Scientist: The target is a beta-lactamase from Acinetobacter bereziniae: MKNLILLLSFLPLMAYAEVNNLDLEKIQAKIHSNPVFKNTLDQCPADQKLSDGIKTTKTYFKKQQSCQNNIKSCYAKCLDKDGYACYFTALELQSANYKIDAEKLFQKGCEAGVPTACTNRASGIEFYAQQGLSIQQNQCITKAFKQTCDMNDPWGCTMYASKLISGIEPQIDYQKALKILNKSCQLAQDHPACIQSIELKQYILNTMKKK

The starting design is a 64-residue minibinder: MDKEEKEYYKEQGKLFRKAKKLAKEAYESGKITKEEYKELLKDIIYLAFVPSVYDIVKEEIEEL

Co-folded model of the target and the binder:
Amino acid sequence: MKNLILLLSFLPLMAYAEVNNLDLEKIQAKIHSNPVFKNTLDQCPADQKLSDGIKTTKTYFKKQQSCQNNIKSCYAKCLDKDGYACYFTALELQSANYKIDAEKLFQKGCEAGVPTACTNRASGIEFYAQQGLSIQQNQCITKAFKQTCDMNDPWGCTMYASKLISGIEPQIDYQKALKILNKSCQLAQDHPACIQSIELKQYILNTMKKK
Amino acid sequence: MDKEEKEYYKEQGKLFRKAKKLAKEAYESGKITKEEYKELLKDIIYLAFVPSVYDIVKEEIEEL
């Protein structure tokens, strides 16, 4: 008789650390007054010298948790050109609804070579465009998404494929977009980028069938 | 992928799905318009990296 063992897995939920909102309010005030950010939002996140300086998921979480435990120190490291310190501080500002200050730090993280910071900055350019994107802005963010996808950022791949099917070129290459969406899922099963890529693949396949 | 990486992605995917489900239910129940639903979906994609995406979307729906 084969017994099916019912595994009662209380898998430890990855708890994110809560950042003090007062500390974030002080940091965003410092960003507003710091002239180092004066032209930051005018910069394109494409054509940065990208590198993945974090080798393992354990190292990634340790750096993120360290940043969350002392967000003021993390911001200081960002000013000293630590790209992941910029990225993690930007995530906390974004979560606390300090949107513009988050975009400034995503751009600085991108300039320091963090691929996910470039993806987030490029996504923010599109998200906050109230009057649509200029041709130059569209070219910039599409190139940034391609470059971060080439660096194996799953969201870079999903967003690049989204730009490809949006009609940035006269002919839409649906097969290329499908391959790029498949890469997003191959990189990170169960990741939000793969979940979104599955939905986008279904849209593409349905669109191709109507023709 | 190691065990910690799989657990991280699974948790982020869970929060992403919960946020999308909340927005879809609000639209299907008539609490929000189609245009508001489309804007919430953009917010969810943009905020997919932050742990509080579900809470942010919940608050946005309640304010609409």
């Amino acid at each position: 008789m084969k017994n099916l063992i019912l595994l009662l897995s209380f898998l430890p939920l990855m708890a994110y650390a809560e950042v003090n909102n007062l500390d974030l309010e002080k940091i965003q005030a410092k960003i507003h007054s710091n002239p180092v950010f004066k032209n930051t939002l005018d910069q394109c996140p494409a054509d940065q010298k990208l590198s993945d300086g974090i080798k393992t998921t354990k190292t990634y979480f340790k750096k993120q948790q360290s940043c969350q435990n002392n967000i003021k120190s993390c911001y200081a490291k960002c000013l000293d050109k630590d790209g992941y310190a910029c990225y993690f501080t930007a995530l906390e500002l974004q979560s606390a609804n300090y949107k513009i200050d988050a975009e400034k730090l995503f751009q600085k993280g991108c300039e320091a070579g963090v691929p996910t910071a470039c993806t987030n900055r490029a996504s923010g350019i599109e998200f906050y465009a109230q009057q649509g994107l200029s041709i130059q802005q569209n070219q910039c963010i599409t190139k940034a998404f391609k470059q971060t996808c080439d660096m194996n950022d799953p969201w870079g791949c999903t967003m690049y494929a989204s730009k490809l099917i949006s009609g940035i070129e006269p002919q839409i290459d649906y097969q290329k977009a499908l391959k790029i969406l498949n890469k997003s899922c191959q990189l990170a099963q169960d990741h939000p980028a793969c979940i979104q890529s599955i939905e986008l693949k279904q849209y593409i396949l349905n669109t191709m069938k109507k023709k | 992928m190691d065990k910690e990486e799989k657990e991280y992605y699974k948790e982020q995917g869970k929060l992403f799905r919960k946020a999308k489900k909340l927005a879809k239910e609000a639209y299907e129940s008539g609490k929000i318009t189609k245009e508001e639903y489309k804007e919430l979906l953009k917010d969810i994609i943009y905020l997919a990296f932050v742990p509080s995406v579900y809470d942010i979307v919940k608050e946005e729906i309640e304010e609409l």

How does it sit?

Colleague: Nothing here has been made or tested, so every structure and outcome is computed. The binder's first helix runs past the target's T57 and F61 and the A188 to H191 loop, then meets P192, I195, Q196 and E199. Its second helix and the following loop cover the target's Q94, F127 and W155. Binder F16 and Y46 make especially broad contact. Each variant is compared with the best design so far, the reference.

Scientist: I need something at least as good as the reference. Does P51N clear that bar?

Colleague: Yes, it is predicted to match it. Position 51 lies in the loop after the binder's second helix, where neither proline nor asparagine keeps steady contact with the target. The reference stays.

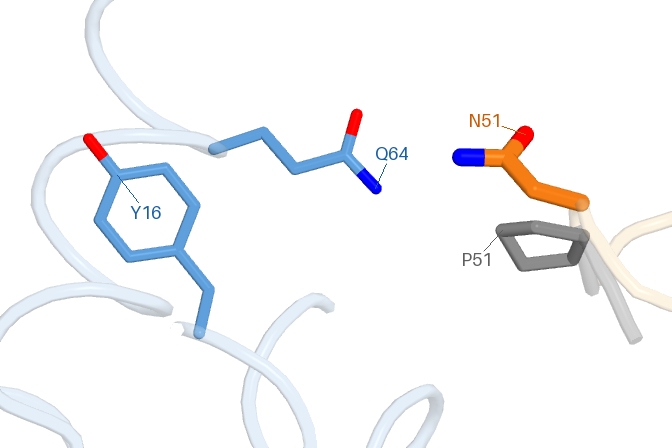
P51N near target Y16 and Q64, with the old side chain gray, the new one orange and target residues blue. Throughout, dashed lines are the polar contacts of just the one model drawn; the discussion ignores those that don't recur across predictions.

Scientist: Should I prioritize K20H?

Colleague: No, predicted binding falls sharply. In the first helix, K20 hydrogen-bonds to target Q196 and forms a salt bridge with E199. With histidine, no reliable bound arrangement emerges. Being shorter and mostly uncharged, it probably cannot replace lysine's reach and positive charge.

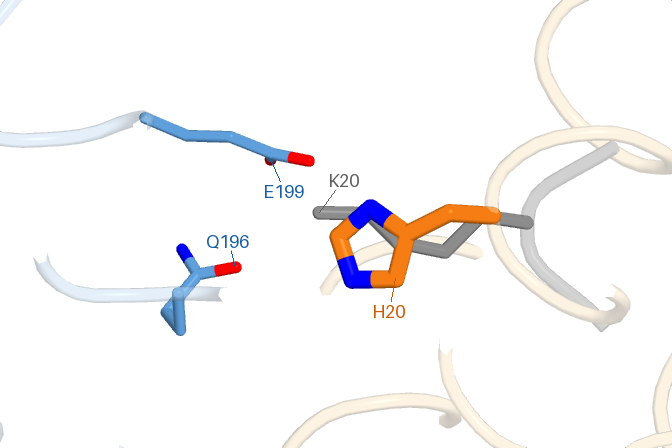
K20H with target Q196 and E199.

Scientist: How should G13L rank?

Colleague: Far below the reference in predicted binding. G13, also in the first helix, just grazes target D190, P192 and I195, and the leucine variant has no convincing placement. Glycine may let the helix lie close to a surface that leaves no room for a bulky side chain.

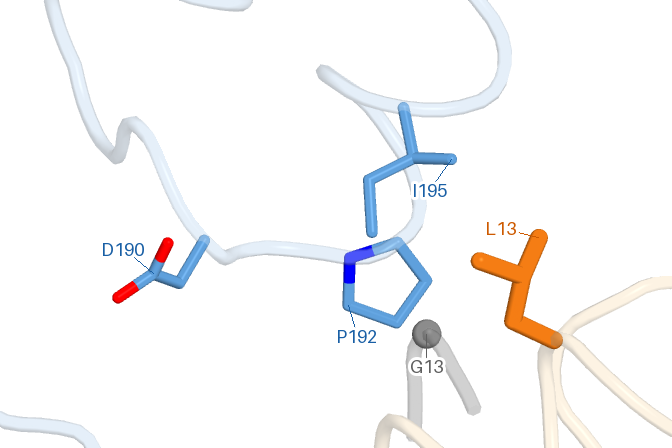
G13L with target D190, P192 and I195.

Scientist: How does V50S with D55E compare?

Colleague: Its predicted affinity is about the same, so neither substitution is kept. The binder's loop residue V50 rests against target Q94 and S95, whereas serine hydrogen-bonds to S95. Position 55, in the third helix, has no lasting contact either way. The polar bond may compensate for lost packing, though the pair hides individual effects.

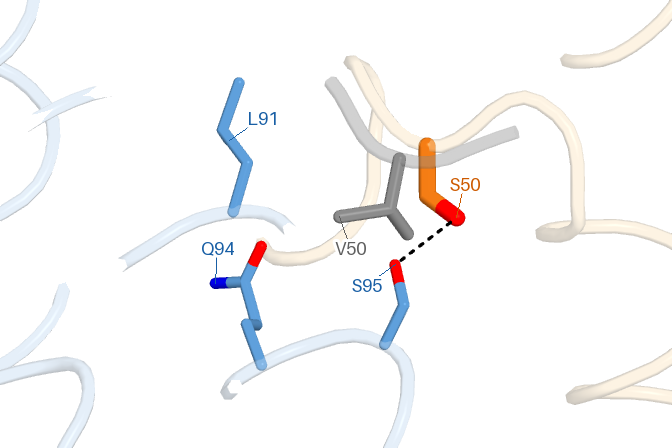
V50S with target L91, Q94 and S95.

Scientist: Is G13S at least as good as the reference?

Colleague: No, it is expected to fall short. Serine goes beyond glycine's light touch and hydrogen-bonds to the backbone of target D190 and H191, but binder F16 loses its packing against Q196. Together with the leucine result, this suggests that even a small side chain crowds the helix, at a cost the new bonds do not repay.

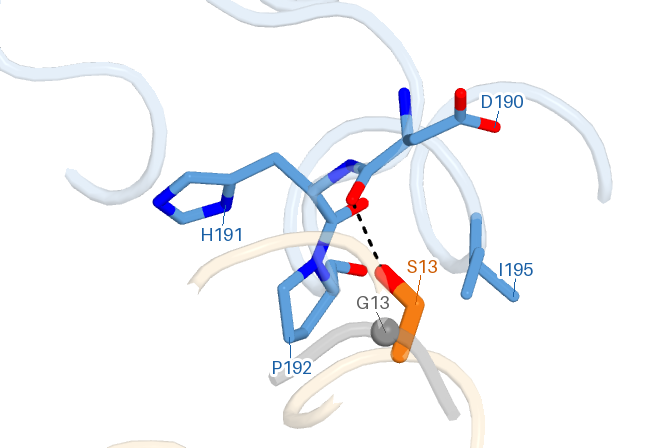
G13S with target D190, H191, P192 and I195.

Scientist: Should E5L with L47W be a priority?

Colleague: Yes, predicted binding rises, and this becomes the reference. In the first helix, E5 lay against target T57, while leucine only brushes F61. In the second, tryptophan keeps L47's contact with target Q94 and also reaches K99. A broad ring suits packing along those long side chains, but neither substitution is tried alone, so the gain belongs to the pair.

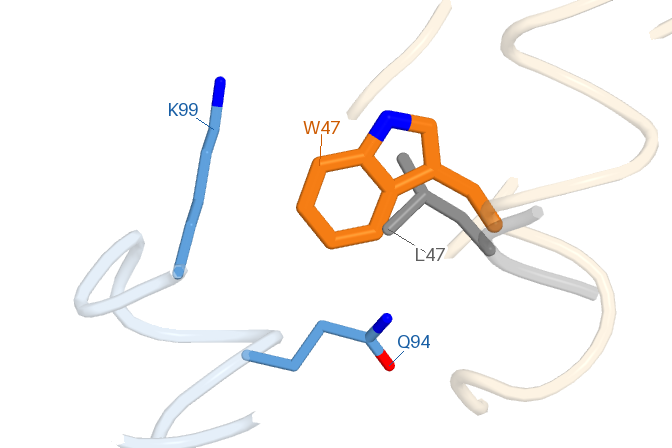
L47W with target Q94 and K99.

Scientist: Where does V50L rank?

Colleague: Above the reference in predicted binding, so it is carried forward. Valine touched target Q94 and S95, and leucine packs against S95. The binder shifts, and its S52 loses a hydrogen bond to S95. Leucine's longer reach may suit the new seating, but these contacts do not explain the gain.

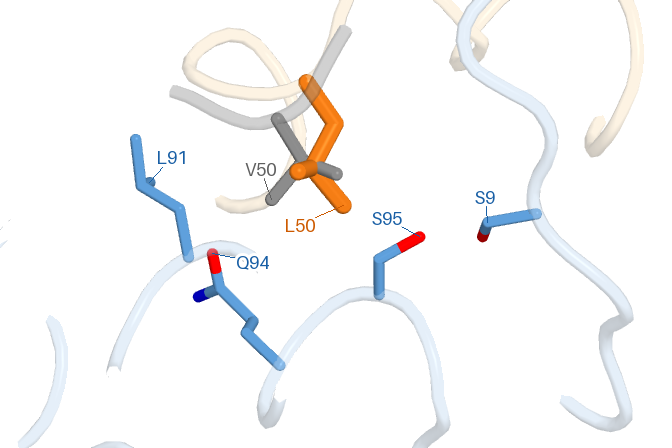
V50L with target S9, L91, Q94 and S95.

Scientist: How does E60A compare in affinity?

Colleague: It is predicted to be weaker. E60, in the third helix, only skims target N3, and alanine makes no steady contact. The binder moves, its L50 gaining contact with target L91 while its D2 loses a hydrogen bond to T57. The cost may be indirect, since those changes occur well away from the substitution.

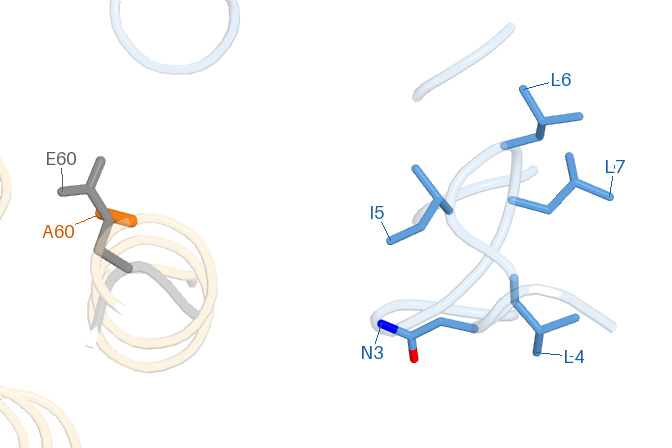
E60A with target N3, L4, I5, L6 and L7.

Scientist: Does P51N clear the bar on the current reference?

Colleague: No, it is predicted to fall far short. The loop proline still has no steady target contact, yet asparagine now leaves the binder without a dependable placement. With E5L, L47W and V50L present, the loop perhaps relies more on proline's rigidity. A substitution tolerated in one design need not be tolerated in the next.

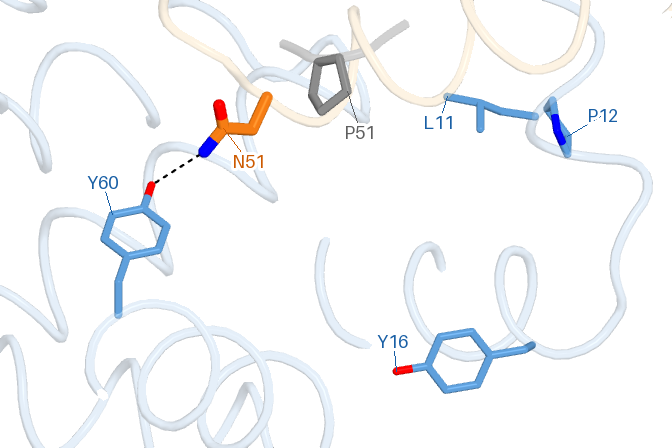
P51N with target L11, P12, Y16 and Y60.

Scientist: Should I prioritize K10P with F49V?

Colleague: No, expected binding drops steeply. K10 in the first helix lightly touches target D190, and F49 in the loop lies against N120 and W155. The variant has no trustworthy bound structure. Proline lacks the backbone hydrogen a helix needs, and valine may be too short to reach phenylalanine's partners. Either or both could be responsible.

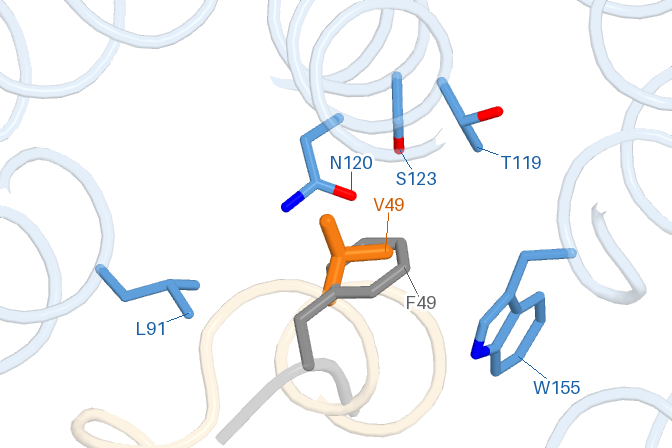
F49V, laid onto the earlier design's pose, with target L91, T119, N120, S123 and W155.

Scientist: How should L5I rank?

Colleague: Far below the reference, by prediction. In this reference, binder L5 packs against target T57. Isoleucine touches both T57 and F61, but the binder shifts and its D2 loses the hydrogen bond to T57. Branching next to the backbone, which neither glutamate nor leucine has, may sit poorly here despite the added contact.

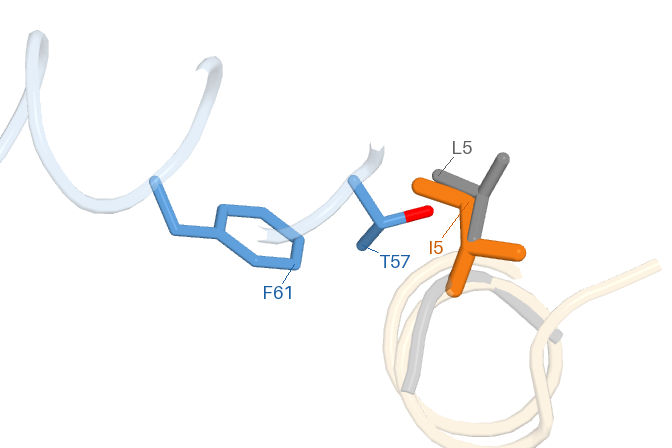
L5I with target T57 and F61.

Scientist: How does P51I compare?

Colleague: Its computed affinity is much lower. Proline has no regular partner on the target, yet the isoleucine variant finds no credible binding position. Both a polar and a nonpolar replacement fare badly on this reference, which supports the idea that proline holds the loop's shape.

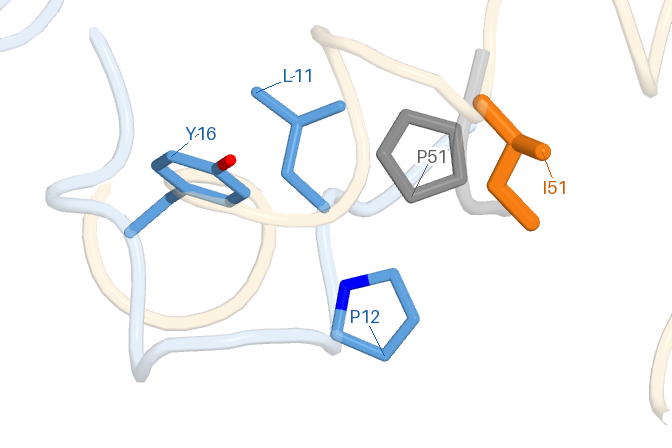
P51I, laid onto the earlier design's pose, with target L11, P12 and Y16.

Scientist: Does F49D at least match the reference?

Colleague: Yes, it is predicted to surpass it and becomes the new reference. Phenylalanine packed against target N120 and W155. As the binder resettles, aspartate hydrogen-bonds to both and to Y87, and packs against L91. Those tyrosine, asparagine and tryptophan side chains can all donate hydrogen bonds, so a carboxylate probably satisfies groups that phenylalanine could only cover. Valine could not accept such bonds either.

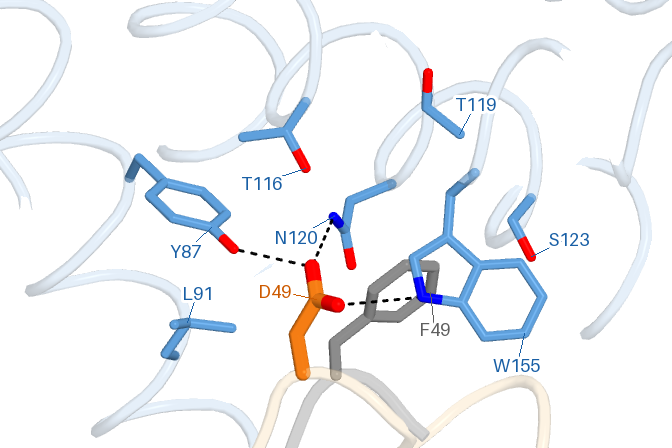
F49D with target Y87, L91, T116, T119, N120, S123 and W155.

Scientist: Should Y9V with D43W be a priority?

Colleague: No, modelled binding falls. In the first helix, Y9 spans target I54, T57, A188 and H191, while valine reaches only D190 and H191. In the second helix, tryptophan packs against target F127 just as D43 did, and elsewhere binder L5 gains contact with F61. Losing tyrosine's span is a plausible cause, though the substitutions are not separated.

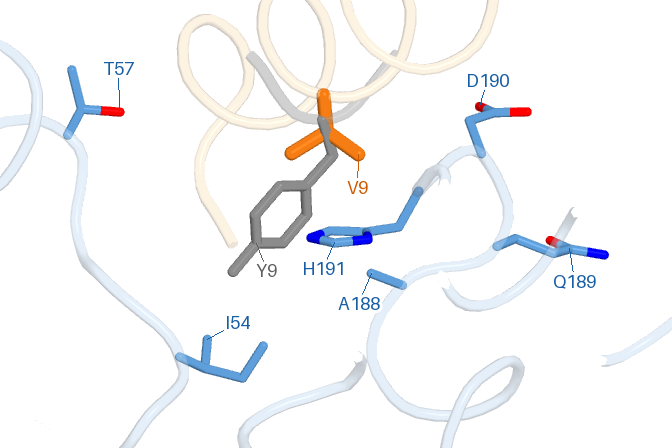
Y9V with target I54, T57, A188, Q189, D190 and H191.

Scientist: Where does K10A rank?

Colleague: Level with the reference in predicted binding, and it is not kept. Lysine now rests against target D190, which alanine scarcely reaches, so that contact seems to contribute little. Alanine also suits a helix, so its tolerance says little about the earlier proline.

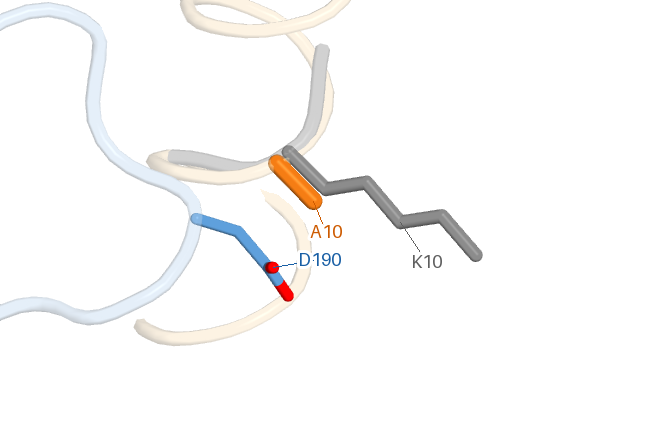
K10A with target D190.

Scientist: How does E4Q with Q12M compare?

Colleague: It is predicted to be far weaker. In the first helix, E4 lies against target F61 and forms a salt bridge with K62, while Q12 hydrogen-bonds to H191 and packs against P192. The variant yields no reliable complex. Glutamine removes the charge at position 4 and methionine removes the amide at 12, and either loss could matter.

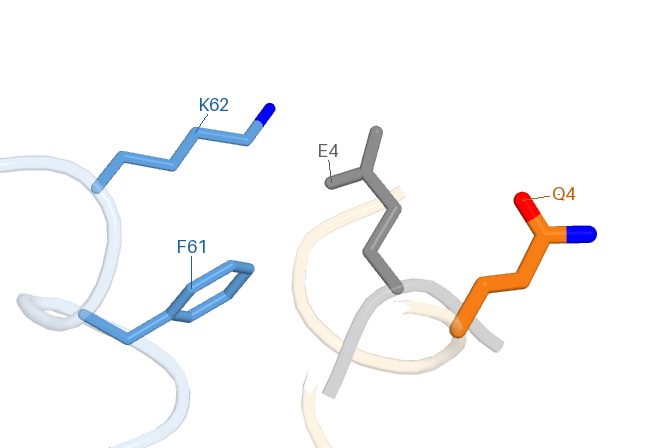
E4Q, laid onto the earlier design's pose, with target F61 and K62.

Scientist: Which design is best overall?

Colleague: The one carrying E5L, L47W, F49D and V50L. It is predicted to bind far better than the start, with a confidently modelled interface. Its sequence is: MDKELKEYYKEQGKLFRKAKKLAKEAYESGKITKEEYKELLKDIIYWADLPSVYDIVKEEIEEL

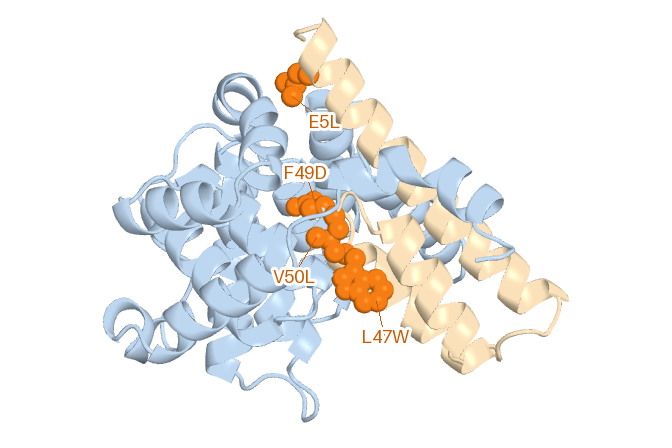
The whole final complex, with the target pale blue, the binder pale orange and side chains that differ from the start as orange spheres.

Scientist: So what does this target want from a binder?

Colleague: Along the binder's first helix, the predictions favor glycine at 13, where the target's loop comes close, and a long, positive lysine at 20 for target Q196 and E199. Binder F16 packs across target W155, P192, I195 and Q196. Binder E4, Y9 and Q12 look worth preserving, although each was changed only in a pair, while position 10 accepts alanine.

In the second helix, binder I45 meets target W155 and Q196, and Y46 hydrogen-bonds to Q94 and E103 while packing against F127 and Y128. Like F16, neither was varied. The binder's loop does best with aspartate at 49 facing target Y87, N120 and W155, leucine at 50 beside L91, Q94 and S95, and proline at 51. Leucine at 5 and tryptophan at 47 are favored as a pair.

The predictions argue against adding a side chain at 13, histidine at 20, isoleucine at 5 and alanine at 60, and against replacing P51 once the other favored substitutions are in place. They also caution against judging by added contacts alone, since a local gain can come with a loss elsewhere in the interface.